Nanobody side chains at a thioesterase surface

The site on this thioesterase domain-containing protein from Hyphomicrobiales posed a problem of mixed chemistry. Small helical side chains, several bearing hydroxyls, lay among aliphatic and aromatic groups, with a strand alongside and arginine-bearing loops nearby. A nanobody (VHH) had to cover the nonpolar parts without stranding polar groups or colliding with the surface. Nothing here was measured; the structures and every verdict on binding came from computation.

Target sequence: MAERSMNEVTRTVEMNVPFRDVDMNGQVFLGSYISYAESVLATFWSSRPQLEDEPLYIASKLTCILHRPLHYDERVVFTASVDKIGVRSVGFIIAADIGDERSAEVEIILQARSREDRSPVPLPEDTRDWLYGFVD

Starting nanobody: QVQLQESGGGLVQPGGSLRLSCAASGSSLSIDIMGWYRQVPGKERELVATISSNGMKSFADSARGRFTISRGNAKNTVYLQMNNLKPEDTAVYYCWSRLNDPRRTQTWGQGTQVTVSS

Numbering runs sequentially along each chain, without an antibody scheme. At the start, the binder's CDR2 placed M56 against target V13, M15, Y36, V40 and F78, and K57 made a backbone hydrogen bond with target E14. CDR1 and CDR3 lay against the helix carrying target A42, T43 and S46. All swaps were in the binder, and each variant was compared with the parent, the best design up to that point.

N54L + P102E improved predicted binding. In CDR2, N54 had hydrogen-bonded to target S39; leucine instead packed against target S35, Y36 and S39, while binder S52 picked up a hydrogen bond to S39. In CDR3, E102 kept the backbone hydrogen bond to target R115 and added a salt bridge to target R118. Extra nonpolar cover and a complementary charge were both plausible gains, though their shares could not be separated. This variant became the parent.

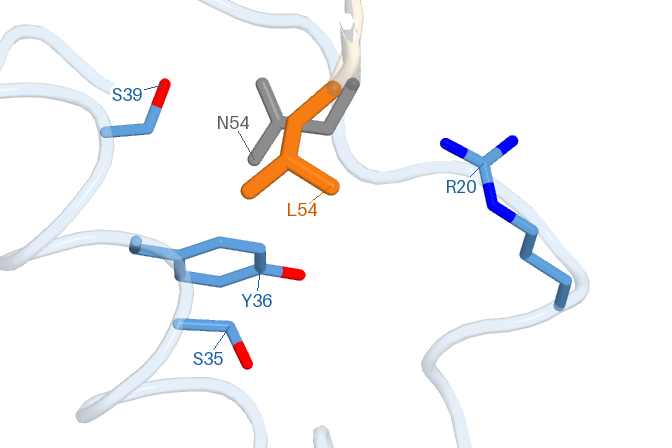
N54L beside target R20, S35, Y36 and S39, with the old side chain gray, the new one orange and target residues blue. Throughout, dashed lines are the polar contacts of just the one model drawn; the text counts only contacts that most of the models share.

With S52Q + M56P, the modelled interaction got much weaker, and no reliable complex emerged. The parent's S52 had bonded to target S39, and M56 had filled the largely hydrophobic patch around target V13, M15 and F78. Glutamine needs more room than serine, while proline lacks methionine's reach and constrains the backbone, so either could have disrupted CDR2.

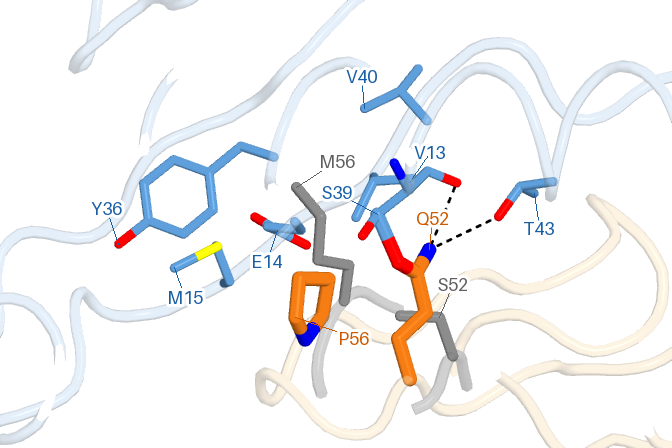
M56P and S52Q with target V13, M15, Y36, S39 and V40.

S52A + S58N sharply reduced predicted binding, leaving the nanobody's placement uncertain. Alanine removed the hydroxyl that had bonded to target S39. S58, also in CDR2, had only grazed target V9, T10, T12, V13 and T43, and a larger amide may have fitted poorly there.

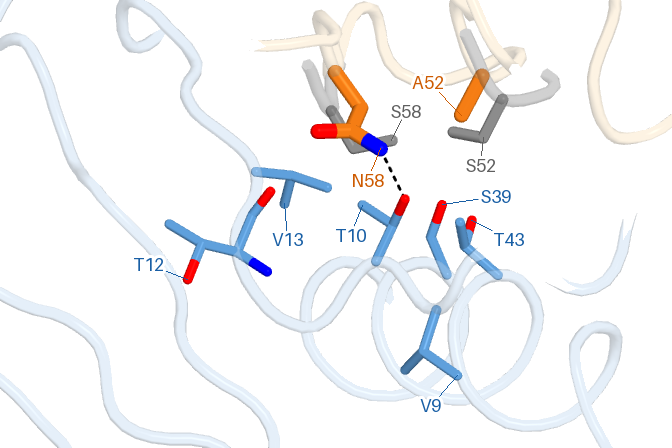
S58N and S52A near target V9, T12, V13, S39 and T43.

Predicted affinity decreased steeply for S58L + R104E, which gave no dependable model of the complex. Both original residues had made only slight contact, S58 near target V9 and V13, and R104 in CDR3 at target Q50. Those contacts did not explain so large a loss, although crowding at 58 or the charge reversal at 104 might have.

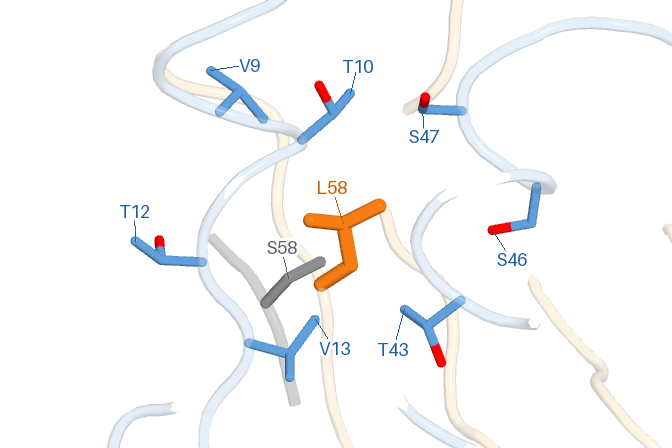
S58L near target V9, T10, T12, V13 and T43.

T50D + M56I made the modelled interaction far weaker, with no settled binding position. T50 in CDR2 had just brushed target T43, and aspartate may have put a charge where water could not easily reach it. Isoleucine kept position 56 hydrophobic, but its branching next to the backbone may have prevented it from following methionine into the patch.

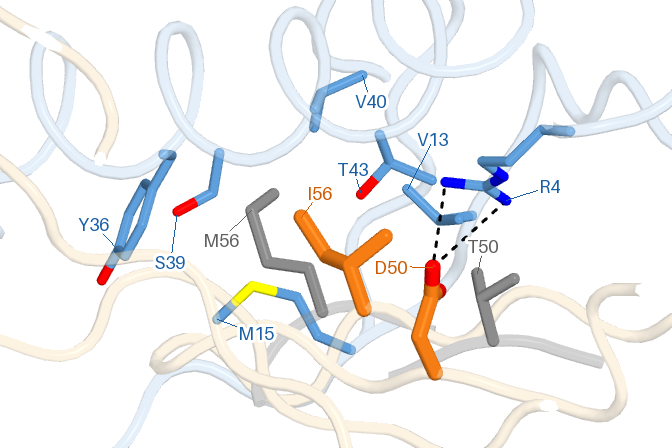
M56I and T50D near target V13, M15, Y36, V40 and T43.

For M56W + R103E, predicted binding was greatly reduced and the complex could not be placed reliably. A rigid indole may have been too large for the space methionine occupied between target M15, Y36 and V40. R103 in CDR3 had made a backbone hydrogen bond to target Q50, which does not itself require arginine, but the charge reversal could also have contributed.

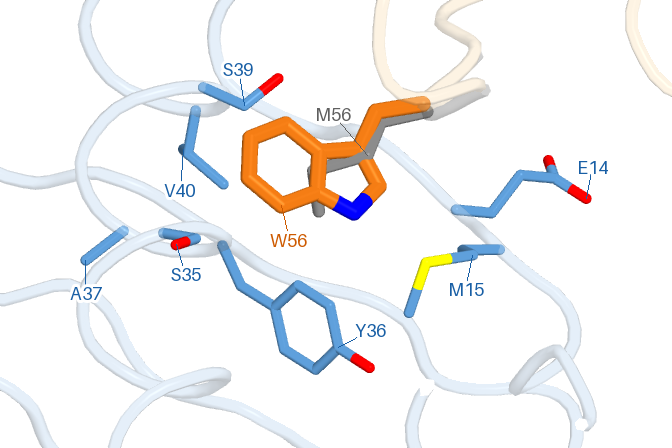
M56W, laid onto the earlier design's pose, with target M15, Y36, S39 and V40.

D32S + L54D decreased predicted affinity. In CDR1, the faint contact of D32 with target A42 disappeared. Aspartate at 54 hydrogen-bonded to target S39 but gave up leucine's packing on target S35 and Y36. The S52 bond to S39 was lost too, as was the salt bridge from framework R64 to target E14. The new polar contact apparently did not repay these losses.

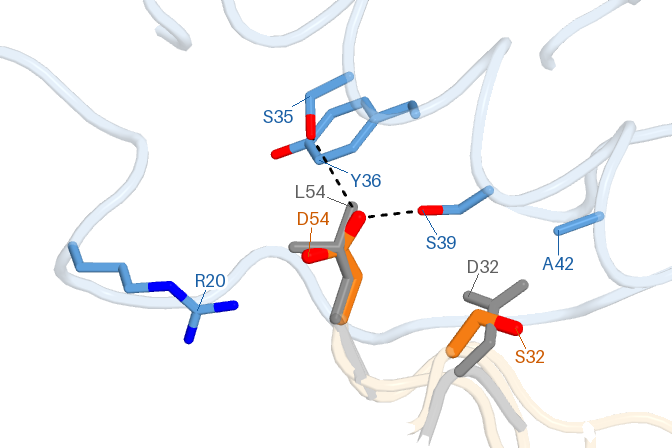
L54D and D32S with target S35, Y36, S39 and A42.

M56L left predicted binding essentially unchanged. Leucine retained target V13, M15, Y36 and F78 while losing S39 and V40, and binder E102 gained packing against the target's own L56. An aliphatic side chain of about methionine's size thus seemed sufficient for the patch. The parent kept M56.

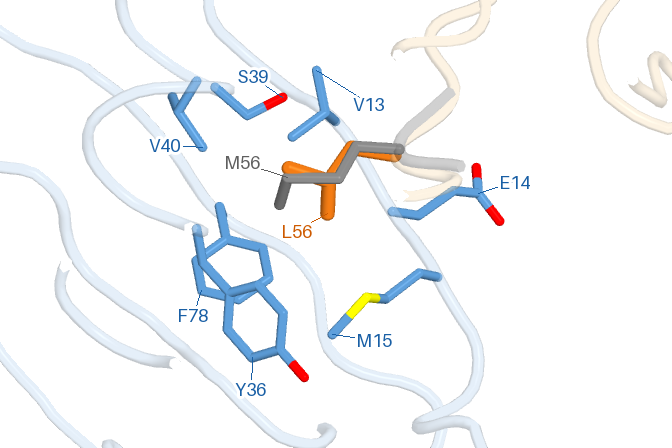
M56L with target V13, M15, Y36, S39, V40 and F78.

The modelled interaction held roughly steady with F59Y + R103K. Tyrosine in CDR2 skimmed target V9 and E14 as phenylalanine had, lysine preserved the backbone bond to target Q50, and E102 again gained contact with target L56. These conservative swaps altered little, and neither was carried forward.

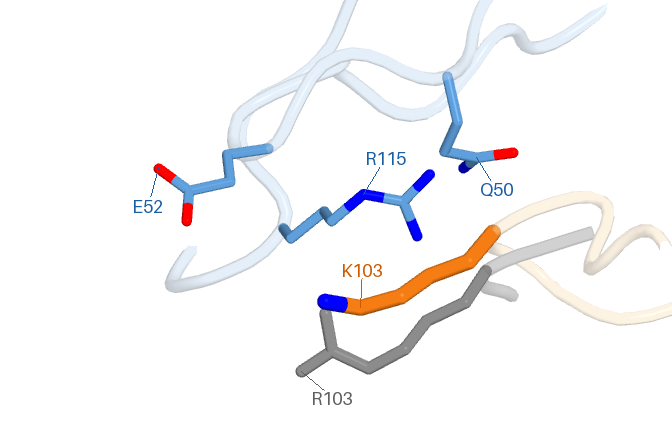
R103K near target Q50, E52 and R115.

L54F caused a large decrease in predicted affinity, and no trustworthy complex remained. Leucine had rested against target S35, Y36 and S39. Because this swap came alone, it showed that hydrophobicity was not enough here; the broad, rigid ring probably could not fit against the helix.

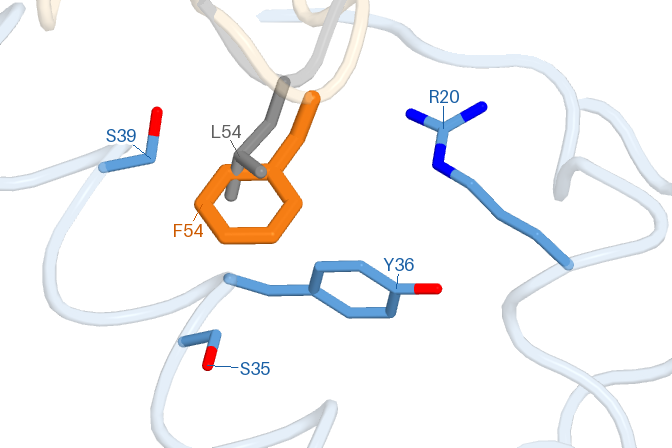
L54F beside target R20, S35, Y36 and S39.

L54S + R103D left the modelled interaction much weaker and its geometry unresolved. Serine offered little of the nonpolar surface that leucine had laid on target Y36. Aspartate reversed the charge at 103, where the backbone had bonded to target Q50. Both acidic swaps at 103 had accompanied a CDR2 swap, so their own cost stayed unknown.

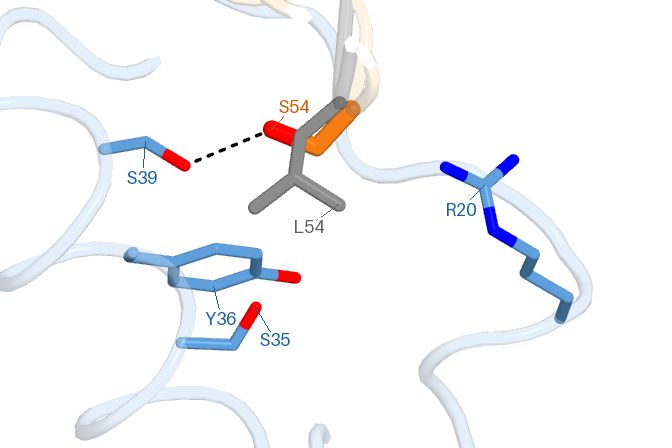
L54S beside target R20, S35, Y36 and S39.

Predicted binding improved with M56L + Q106H. Binder L56 packed on target V13, M15 and F78, a subset of methionine's partners. In CDR3, Q106 had lightly touched target S46 and R48, whereas histidine grazed only S46. Since M56L alone had been neutral, the gain pointed to histidine or to the combination, though these contacts did not explain it. Both swaps entered the parent.

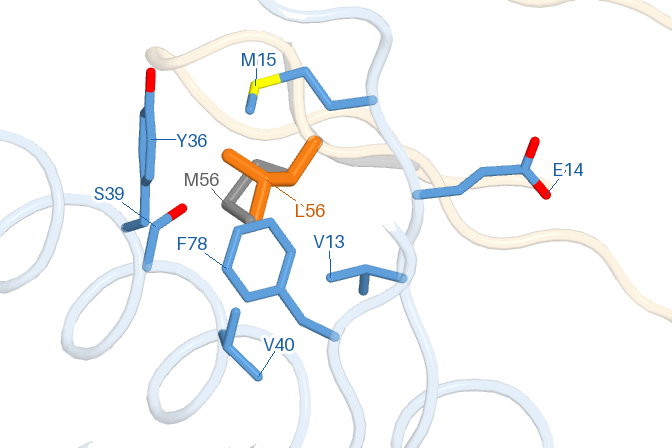
M56L among target V13, M15, Y36, S39, V40 and F78.

K57L reduced predicted binding. The backbone hydrogen bond between this CDR2 position and target E14 survived, so the cause presumably lay in the side chain. Lysine may have offered a general attraction to the nearby glutamate, or simply suited a wet edge better than leucine.

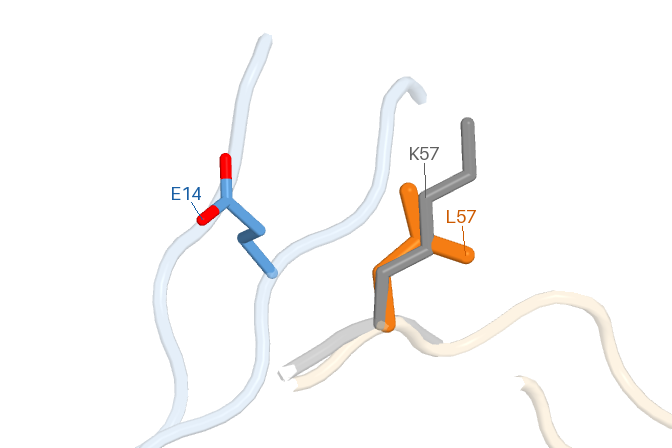
K57L beside target E14.

With S52N + R103Y, predicted affinity decreased. Asparagine still bonded to target S39, but tyrosine lost arginine's slight contacts with target Q50 and R115. Elsewhere, binder I33 left target A42, framework Y37 left target M6, and W96 moved from target S46 to M6, while R98 gained a hydrogen bond to S46. The interface appeared to have shifted, perhaps to accommodate the larger residue at 52.

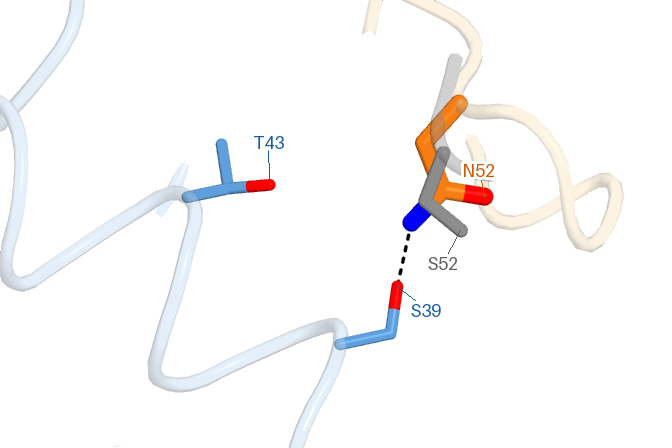
S52N with target S39 and T43.

I33L + L54Y greatly reduced predicted binding, yielding no credible arrangement of the two proteins. I33 in CDR1 had packed on target A42 and T43. In this parent, L54 had covered target S35, Y36 and S39 and made a backbone hydrogen bond to target R20. Given the phenylalanine result, the ring at 54 was the likelier cause, but I33L was not tested separately.

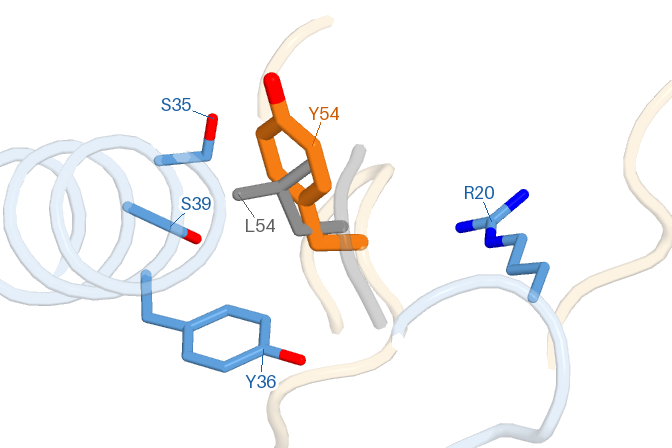
L54Y beside target R20, S35, Y36 and S39.

R98F made the modelled interaction much stronger. Arginine in CDR3 had hydrogen-bonded to the backbone of target A42 and packed on target S46. Phenylalanine gave up that bond and packed on both target W45 and S46, while binder N100 gained contact with A42 and R104 with W45. The ring probably covered this part of the helix without the cost of partly burying a charge. The gain came even though L54 lost its bond to target R20 and binder R64 came close to the like-charged target R75. This variant became the parent.

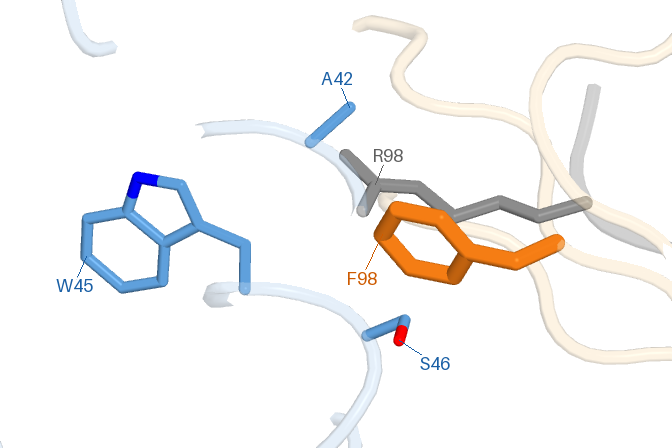
R98F with target A42, W45 and S46.

L99E + R103Y left predicted affinity about the same. Position 99 in CDR3 had no consistent target contact with either side chain, and Y103 only brushed target Q50. F98 lost its packing on target W45, and H106 lost a hydrogen bond that it made in the parent to the backbone of target R48, with no evident penalty. Tolerance of tyrosine here suggested that S52N had driven the earlier decrease, although the parents differed. Neither swap was kept.

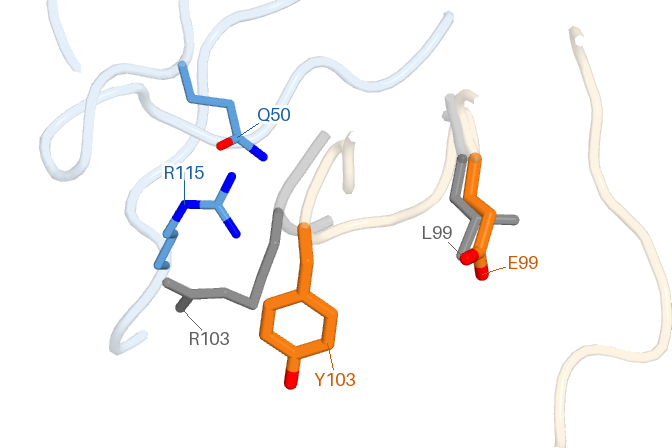
R103Y and L99E, with target Q50 and R115.

The best design overall carried N54L + M56L + R98F + P102E + Q106H. Its predicted binding was much improved over the start, and its interface was modelled with confidence.

Final nanobody: QVQLQESGGGLVQPGGSLRLSCAASGSSLSIDIMGWYRQVPGKERELVATISSLGLKSFADSARGRFTISRGNAKNTVYLQMNNLKPEDTAVYYCWSFLNDERRTHTWGQGTQVTVSS

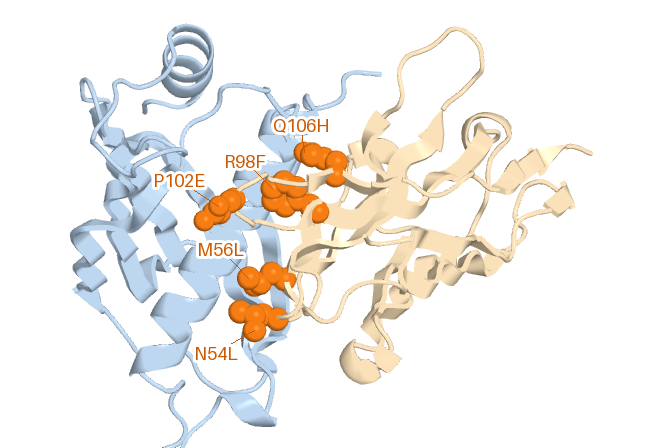
The final complex, with the target pale blue, the binder pale orange and side chains differing from the start as orange spheres.

The predictions favored medium-sized aliphatic side chains in CDR2: leucine at 54 against target S35, Y36 and S39, and leucine or methionine at 56 against target V13, M15 and F78. Around them, they favored keeping S52 for target S39, K57 beside target E14, a small residue at 58, and I33 on target A42 and T43. In CDR3, the clearest preference was phenylalanine at 98 against target W45 and S46, with less direct support for glutamate at 102 near target R118 and histidine at 106. The framework also contributed in the final model, with Y37 and L47 on target M6, and salt bridges from D61 to target R4 and from R64 to target E14.

The predictions argued most directly against an aromatic ring at 54 and leucine at 57. Small polar residues at 54, proline, isoleucine or tryptophan at 56, replacements at 52 or 58, and acids at 50, 103 or 104 also accompanied reduced predicted binding, but only in paired swaps, so those cautions were less certain.